Binder design against a TraR/DksA family transcriptional regulator from Actinomycetota

Target sequence: MTDHTTALPDLDLVSVERRLRGQLERTEGQLVELEGALSDMLRAHDSIQEDEDDMRRVVDAVRSDMRQTARALERIERGRYGRCVTCGSAIRPERLEAIPTADHCTACA

Starting minibinder: DELEELIEILIRLIELFERLERRFERMRGRVSRESARFIEKLMTLINDRIEYYQEALSAQEFDEPVIRYRRRTIRLIRELVRLLKIYVRRAARR

Here is the predicted structure of the unmutated complex.
């Protein structure tokens, strides 16, 4: 049961969900391309360690973005979007506007 | 202040990015199709991250977690521009 009556939300969840789904699709495609480039770099053995480390950092950062976006969508599905995953308190709407994937309130962040 | 410093860094990164884009466009006909596709995908990724930063600015939120998020975004843009520079330079060598 989704609890549609828990609060009068200031959030337009339909708009947020559409935005996050678009971000997820783009980020998934970007990650596939970056992972392929890293694999090619490692197979070729004609790159220096610094270049490989740079690519790994980028791959890790993009993967983290993808996971955060997917988790935010999951929270929407479960009726938990906008609530701190640690304490359950509401996350300020201003923070969610700045970081749509935010999952901690100020005290827990 | 910290936000002004981050904006100045972003402006310089955008300028470098635009120079690399212009360099790539001049040499596009001489670059392999595979290299050109990857360079174009890097440019798209950089543009997406710049857009994320610009969207965060419109929120007018300045607490420490938002500033940390913005700093991480700038750091990623810098790493992406560095990768783009590597690939454009490699593509320029025959």
């Amino acid at each position: 049961m989704t609890d549609h009556t828990t609060a009068l939300p200031d959030l337009d969840l339909v708009s947020v969900e559409r935005r996050l789904r678009g971000q997820l699709e783009r980020t998934e495609g970007q990650l596939v391309e970056l992972e392929g480039a890293l694999s090619d770099m490692l197979r070729a053995h004609d790159s220096i360690q610094e270049d490989e480390d740079d690519m790994r950092r980028v791959v890790d950062a993009v993967r983290s973005d993808m996971r955060q976006t997917a988790r935010a969508l999951e929270r929407i599905e479960r009726g938990r979007y906008g609530r701190c995953v640690t304490c359950g308190s509401a996350i300020r709407p201003e923070r969610l506007e700045a970081i749509p994937t935010a999952d901690h309130c100020t005290a827990c962040a | 202040d910290e936000l002004e410093e981050l904006i100045e860094i972003l402006i310089r990164l955008i300028e470098l990015f635009e120079r690399l884009e212009r360099r790539f466009e001049r040499m596009r006909g001489r670059v392999s199709r595979e290299s050109a596709r990857f360079i174009e995908k890097l440019m798209t990724l950089i543009n997406d991250r710049i857009e994320y930063y610009q969207e965060a600015l419109s929120a007018q939120e300045f607490d420490e977690p938002v500033i940390r998020y913005r700093r991480r975004t700038i750091r990623l843009i810098r790493e992406l521009v560095r990768l783009l520079k590597i690939y454009v330079r490699r593509a320029a060598r025959r």

Every structure and outcome here was computed, not measured, so each verdict on binding is a prediction from a modeled interface.

Step 1. The replacement E34D, in the binder's second helix, was predicted to be tolerated, scarcely differing from the starting design, which served as the baseline. E34 had lain near the target's D40, which is also negative, while the shorter aspartate made no lasting contact. Withdrawing that charge brought no clear benefit, so E34 stayed.

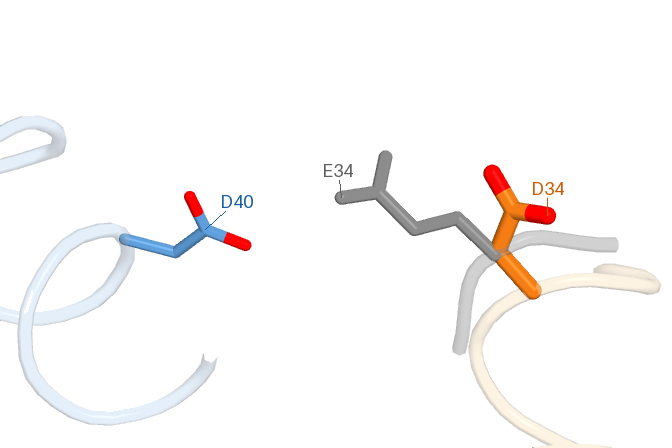
E34D beside the target's D40, with the old side chain gray, the new one orange and target residues blue. Dashes in these pictures mark polar contacts in a single prediction; some don't hold up in repeat predictions, and the text doesn't count them.

Step 2. At the same position, E34M was computed to be unfavorable and was dropped. Methionine removed the like charge near the target's D40 but found no stable partner. Aspartate had also lost contact, without penalty, so the contacts did not explain the difference.

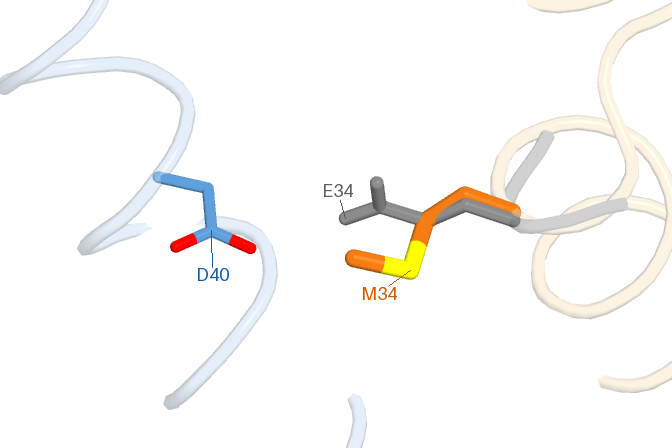
E34M near D40 of the target.

Step 3. F38T, further along helix 2, was predicted to be severely damaging. The phenylalanine ring had rested against the target's nonpolar L34 and A37, and with threonine the complex could not be modeled reliably. A small, polar side chain probably could not cover this hydrophobic patch. F38 was retained.

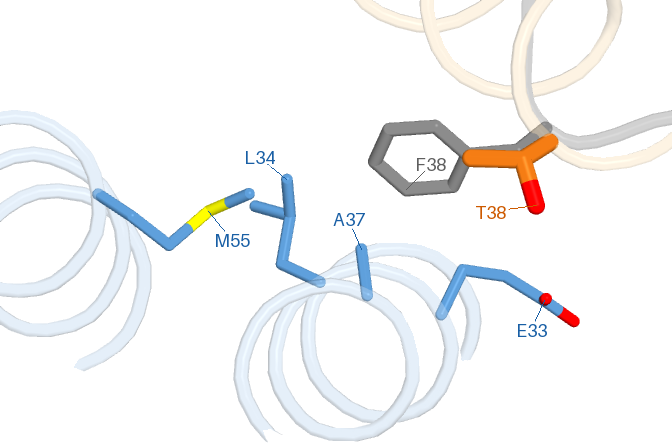
F38T with target residues E33, L34, A37 and M55.

Step 4. With A59E, in the loop between helices 2 and 3, the binder was predicted to bind much worse. Alanine had nestled against the target's E97 and A98, whereas the glutamate variant had no dependable placement. Crowding and repulsion from E97 were both plausible causes, and the baseline kept its alanine.

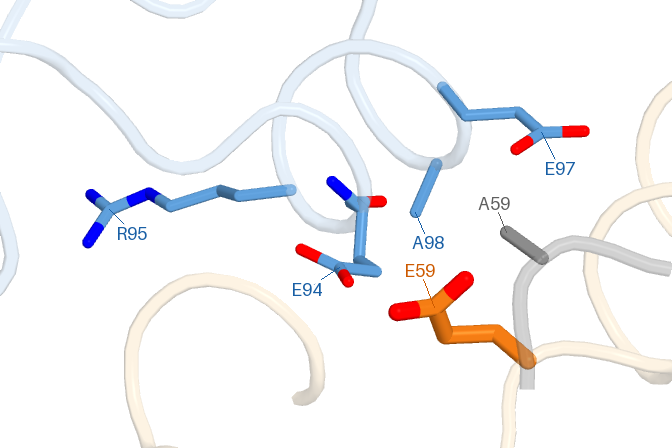
A59E among the target's E94, R95, E97 and A98.

Step 5. E55R, late in helix 2, was predicted to be advantageous. Glutamate had formed a salt bridge with the target's R19. Arginine put a like charge there, yet lay against both R19 and the target's A98, while the binder's A59 lost its target contacts. Packing by the long side chain may have outweighed the repulsion. This design became the baseline.

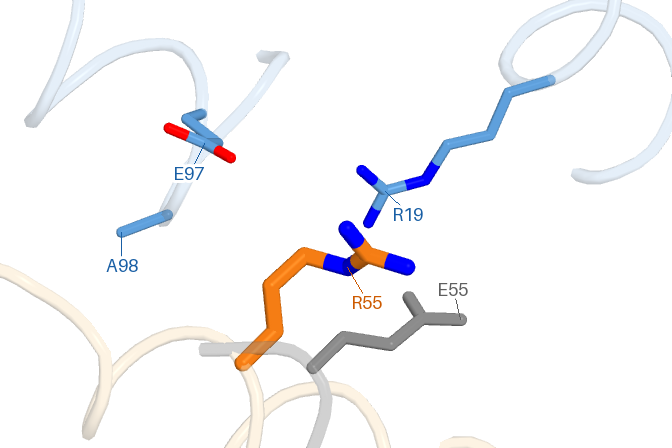
E55R with R19, E97 and A98 of the target.

Step 6. D48Q, in helix 2, was computed to be roughly neutral and was not adopted. Aspartate had leaned on the target's R26, formed a salt bridge with it and hydrogen-bonded to the target's Q30. Glutamine kept only the hydrogen bond, suggesting that the charge pair was dispensable, although new contacts from the binder's R55 and D63 may have compensated.

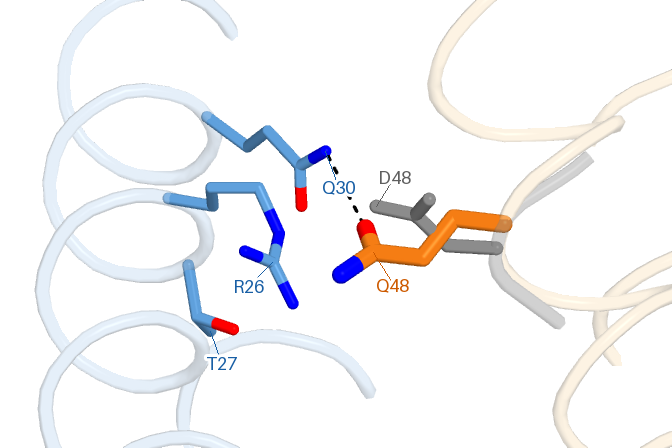
D48Q facing target residues R26, T27 and Q30.

Step 7. The replacement F38L was expected to hurt binding. Leucine still touched the target's A37 but no longer reached the target's L34. The setback was smaller than with threonine, which suggested that both size and hydrophobicity mattered here. Phenylalanine stayed.

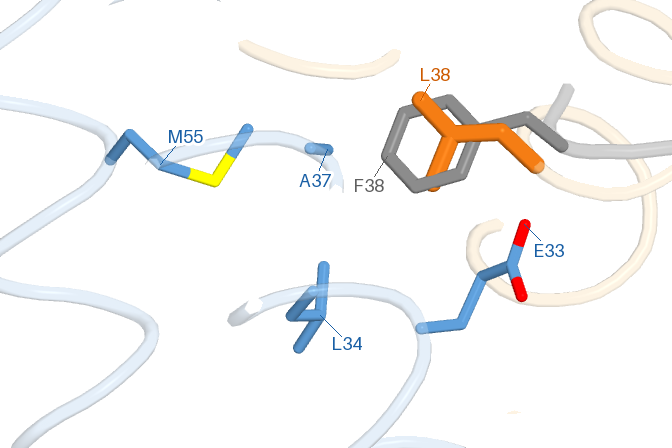
F38L alongside the target's E33, L34, A37 and M55.

Step 8. Reversing a charge with E34K was predicted to be tolerated, with no clear gain. In the current baseline E34 had no persistent partner, whereas lysine formed a salt bridge with the target's D40. Such pairs often add little when exposed to water, which may have applied here. The baseline was unchanged.

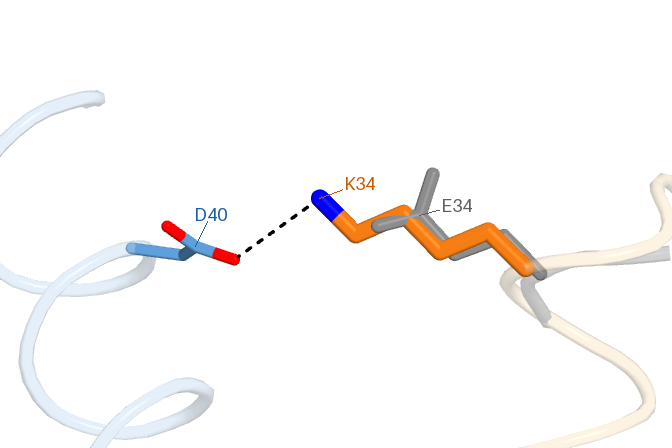
E34K and the target's D40.

Step 9. D48Y was computed to be strongly unfavorable and was discarded. Aspartate had engaged the target's R26 and Q30, but tyrosine gave no trustworthy model of the complex. Since uncharged glutamine had been tolerated, the bulky, rigid ring was a likelier cause than the lost charge.

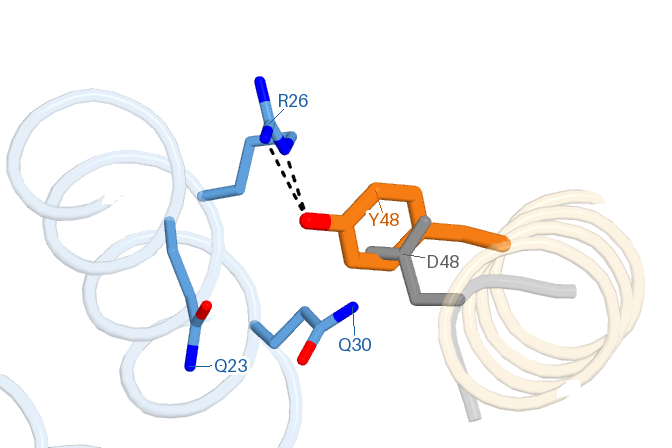
D48Y near Q23, R26 and Q30 of the target.

Step 10. Together, F38L, K41R, L45Y and R55V were predicted to be very damaging. In the baseline these helix 2 positions had met the target's L34 and A37, its E33, its Q30 and L34, and its R19 and A98, respectively. The variant could not be placed with confidence and was dropped. F38L had been unfavorable alone, but the further loss could not be assigned to any one replacement.

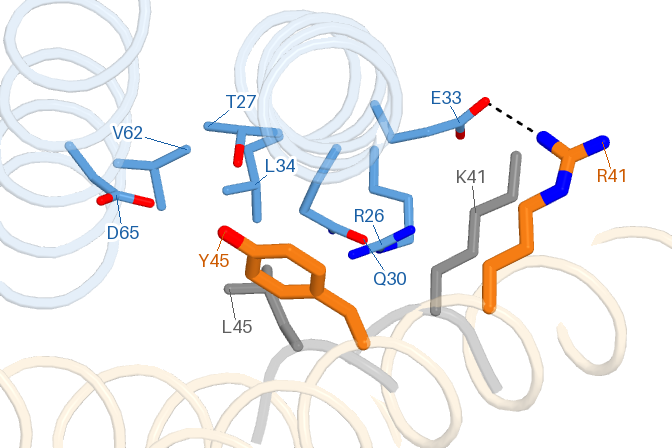
L45Y and K41R with the target's R26, T27, Q30, E33, L34, V62 and D65.

Step 11. Y52R, in helix 2, was expected neither to help nor to hurt appreciably. Like tyrosine, arginine lay against the target's Q23, and it added a hydrogen bond to T27 and a salt bridge with D65. However, the binder's D48 lost its hydrogen bond to the target's Q30 and its packing against R26. Gains and losses may have canceled, and Y52 remained.

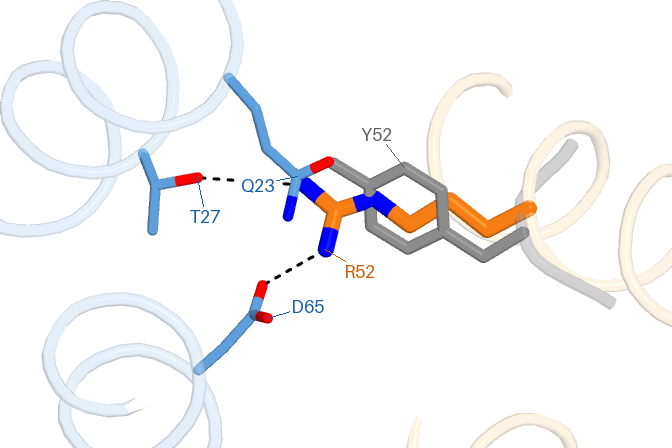
Y52R with target residues Q23, T27 and D65.

Step 12. A design combining L45M, D48M, R49K and I86Y was predicted to bind about as well as the baseline. The binder's M45 and K49 preserved the earlier contacts with the target's Q30 and L34, and with D65, respectively. M48 leaned on the target's R26 but gave up aspartate's polar bonds. In helix 3, Y86 extended isoleucine's contact with the target's D51 to M41 and S47, and hydrogen-bonded to D46. The broader contact came with no net gain, and none of these replacements was kept.

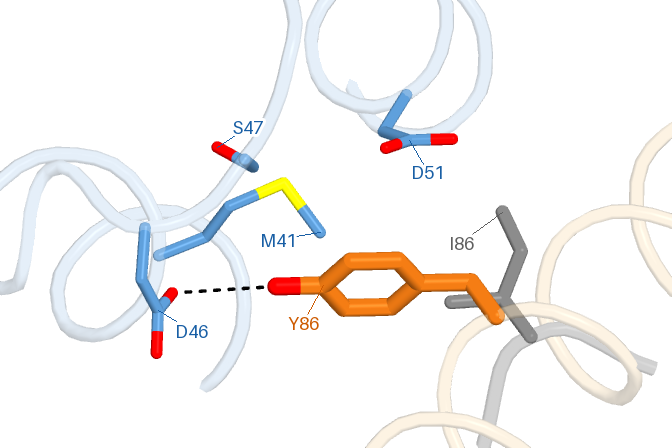
I86Y among the target's M41, D46, S47 and D51.

Step 13. K41L, in helix 2, was computed to be favorable. Lysine had lain against the target's E33 without forming a salt bridge. Leucine kept that contact and also reached the target's Q30 and L34, probably enlarging the nonpolar patch formed by the binder's F38 and L45. F38 also gained contact with the target's M55. The new baseline carried K41L and E55R.

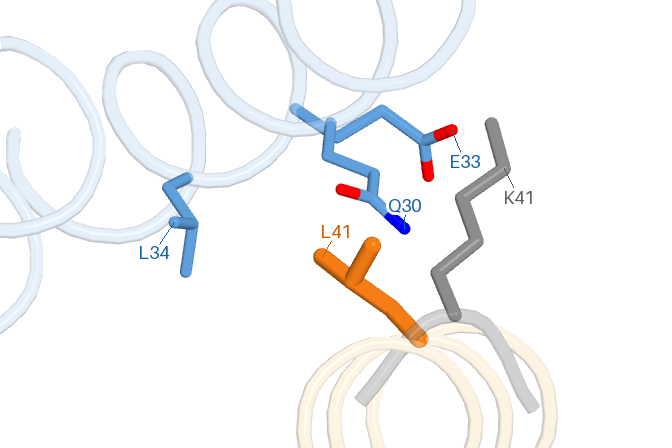
K41L against Q30, E33 and L34 of the target.

Step 14. The set F38M, L45F, R55W and P65I was expected to hurt binding greatly and was not kept. The binder's M38 held the target's M55 but lost A37. W55 only grazed the target's A98, giving up arginine's packing against R19 and P100 and the salt bridge it made with E97 in this baseline. F45 kept leucine's partners, and I65, in helix 3, added the target's A109 to proline's contact with R95. The losses at 38 and 55 were plausible culprits, though neither was isolated.

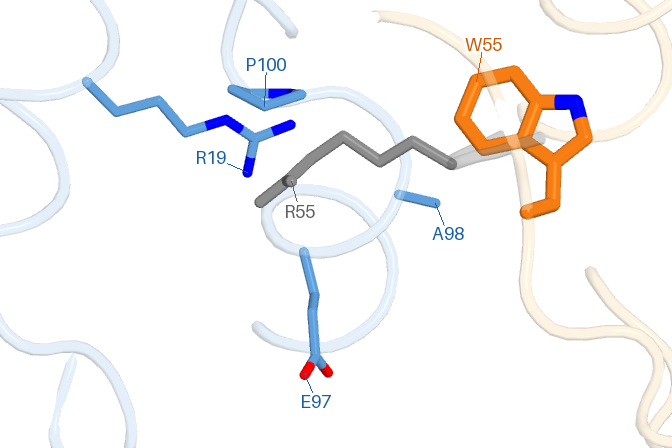
R55W with the target's R19, E97, A98 and P100.

Step 15. For A56V, late in helix 2, binding was predicted to be far worse. Both side chains merely brushed the target's A98, so the local contacts did not explain the result. Further back, the binder's D48 loosened its hold on the target's R26 and Q30, and Y52 left the target's Q23. Branched valine may have shifted the helix. A56 was retained.

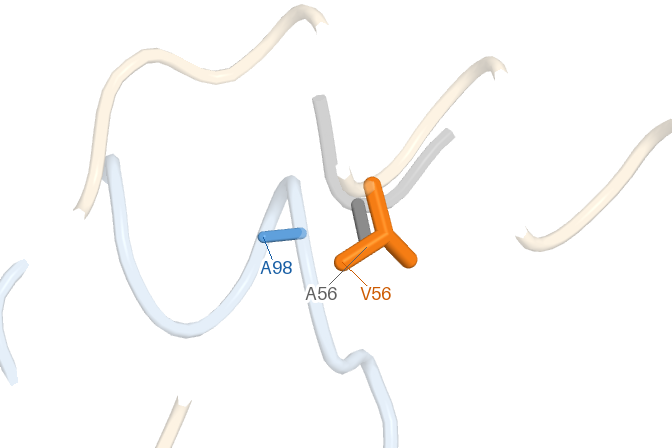
A56V next to the target's A98.

Step 16. L76V, E79I, I86R and R93A, all toward the binder's C terminus, were jointly predicted to be advantageous. V76 kept leucine's contact with the target's A61 but lost V58. I79 gave up glutamate's salt bridge with the target's R57 and its repulsion from D54, resting against both instead. Whereas I86 had hardly reached the target's D51, R86 formed salt bridges with the acidic cluster of E50, D51 and D54. Position 93 had no lasting contact before or after. Better charge matching was a plausible explanation, but no single replacement could be credited. All entered the baseline.

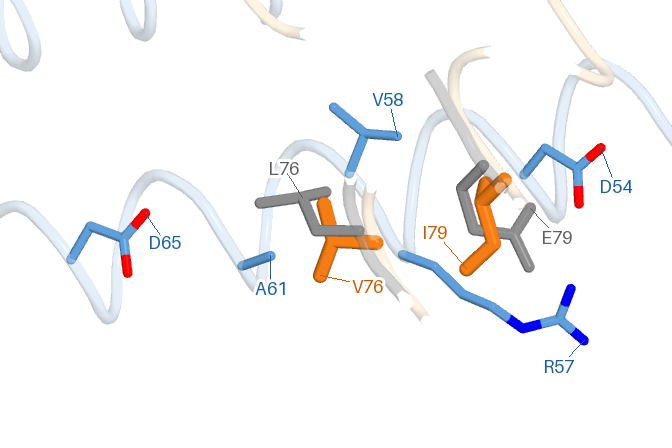
E79I and L76V with target residues D54, R57, V58, A61 and D65.

Step 17. Y69F, in helix 3, was computed to make little difference. Either ring rested on the target's I99, suggesting that the hydroxyl contributed little. Y69 stayed.

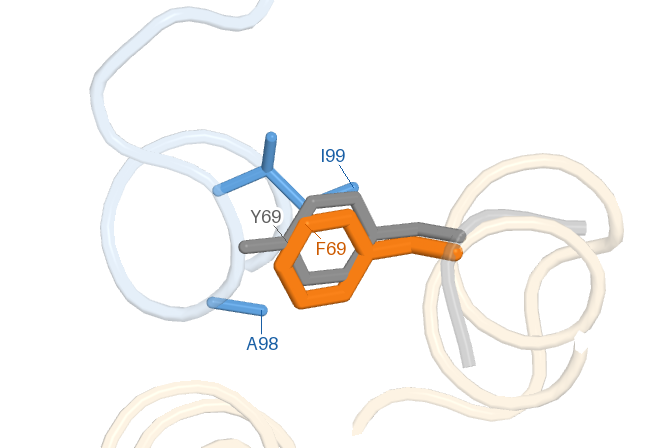
Y69F beside A98 and I99 of the target.

The best design was the baseline from step 16, carrying K41L, E55R, L76V, E79I, I86R and R93A. It was predicted to bind far better than the start, with a confidently modeled interface.

Final sequence: DELEELIEILIRLIELFERLERRFERMRGRVSRESARFIELLMTLINDRIEYYQRALSAQEFDEPVIRYRRRTIRVIRILVRLLKRYVRRAAAR

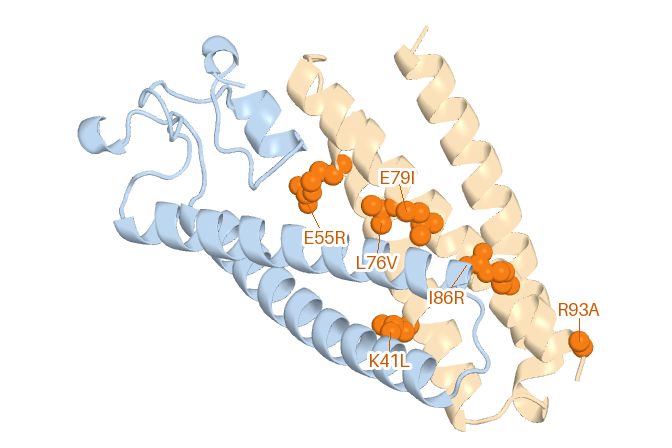
The whole final complex, with the target pale blue, the binder pale orange and side chains that differ from the start as orange spheres.

Along binder helix 2, the predictions favored nonpolar coverage of the target's surface around Q30, L34, A37 and M55, with phenylalanine at 38 and leucine at 41, supported by L45. Arginine at 55 was preferred to glutamate despite the target's nearby R19. The binder's D48 and R49 paired with the target's R26 and D65, although the charge at 48 appeared dispensable. The loop's E61 and D63 met the target's R92 and R95.

In helix 3, the favored design set the binder's R82, R86 and R90 against the target's acidic E50, D51 and D54. It placed nonpolar side chains at 76, 79, 80 and 83 along the target's D54 to A61 stretch, and an aromatic ring at 69 on the target's I99. The replacements in this helix were supported only as a group.

The predictions argued against smaller side chains at binder position 38, methionine at 34, tyrosine at 48, and trading the small alanines at 56 and 59 for valine and glutamate, respectively. Extra salt bridges from 34 or 52 brought no clear predicted benefit.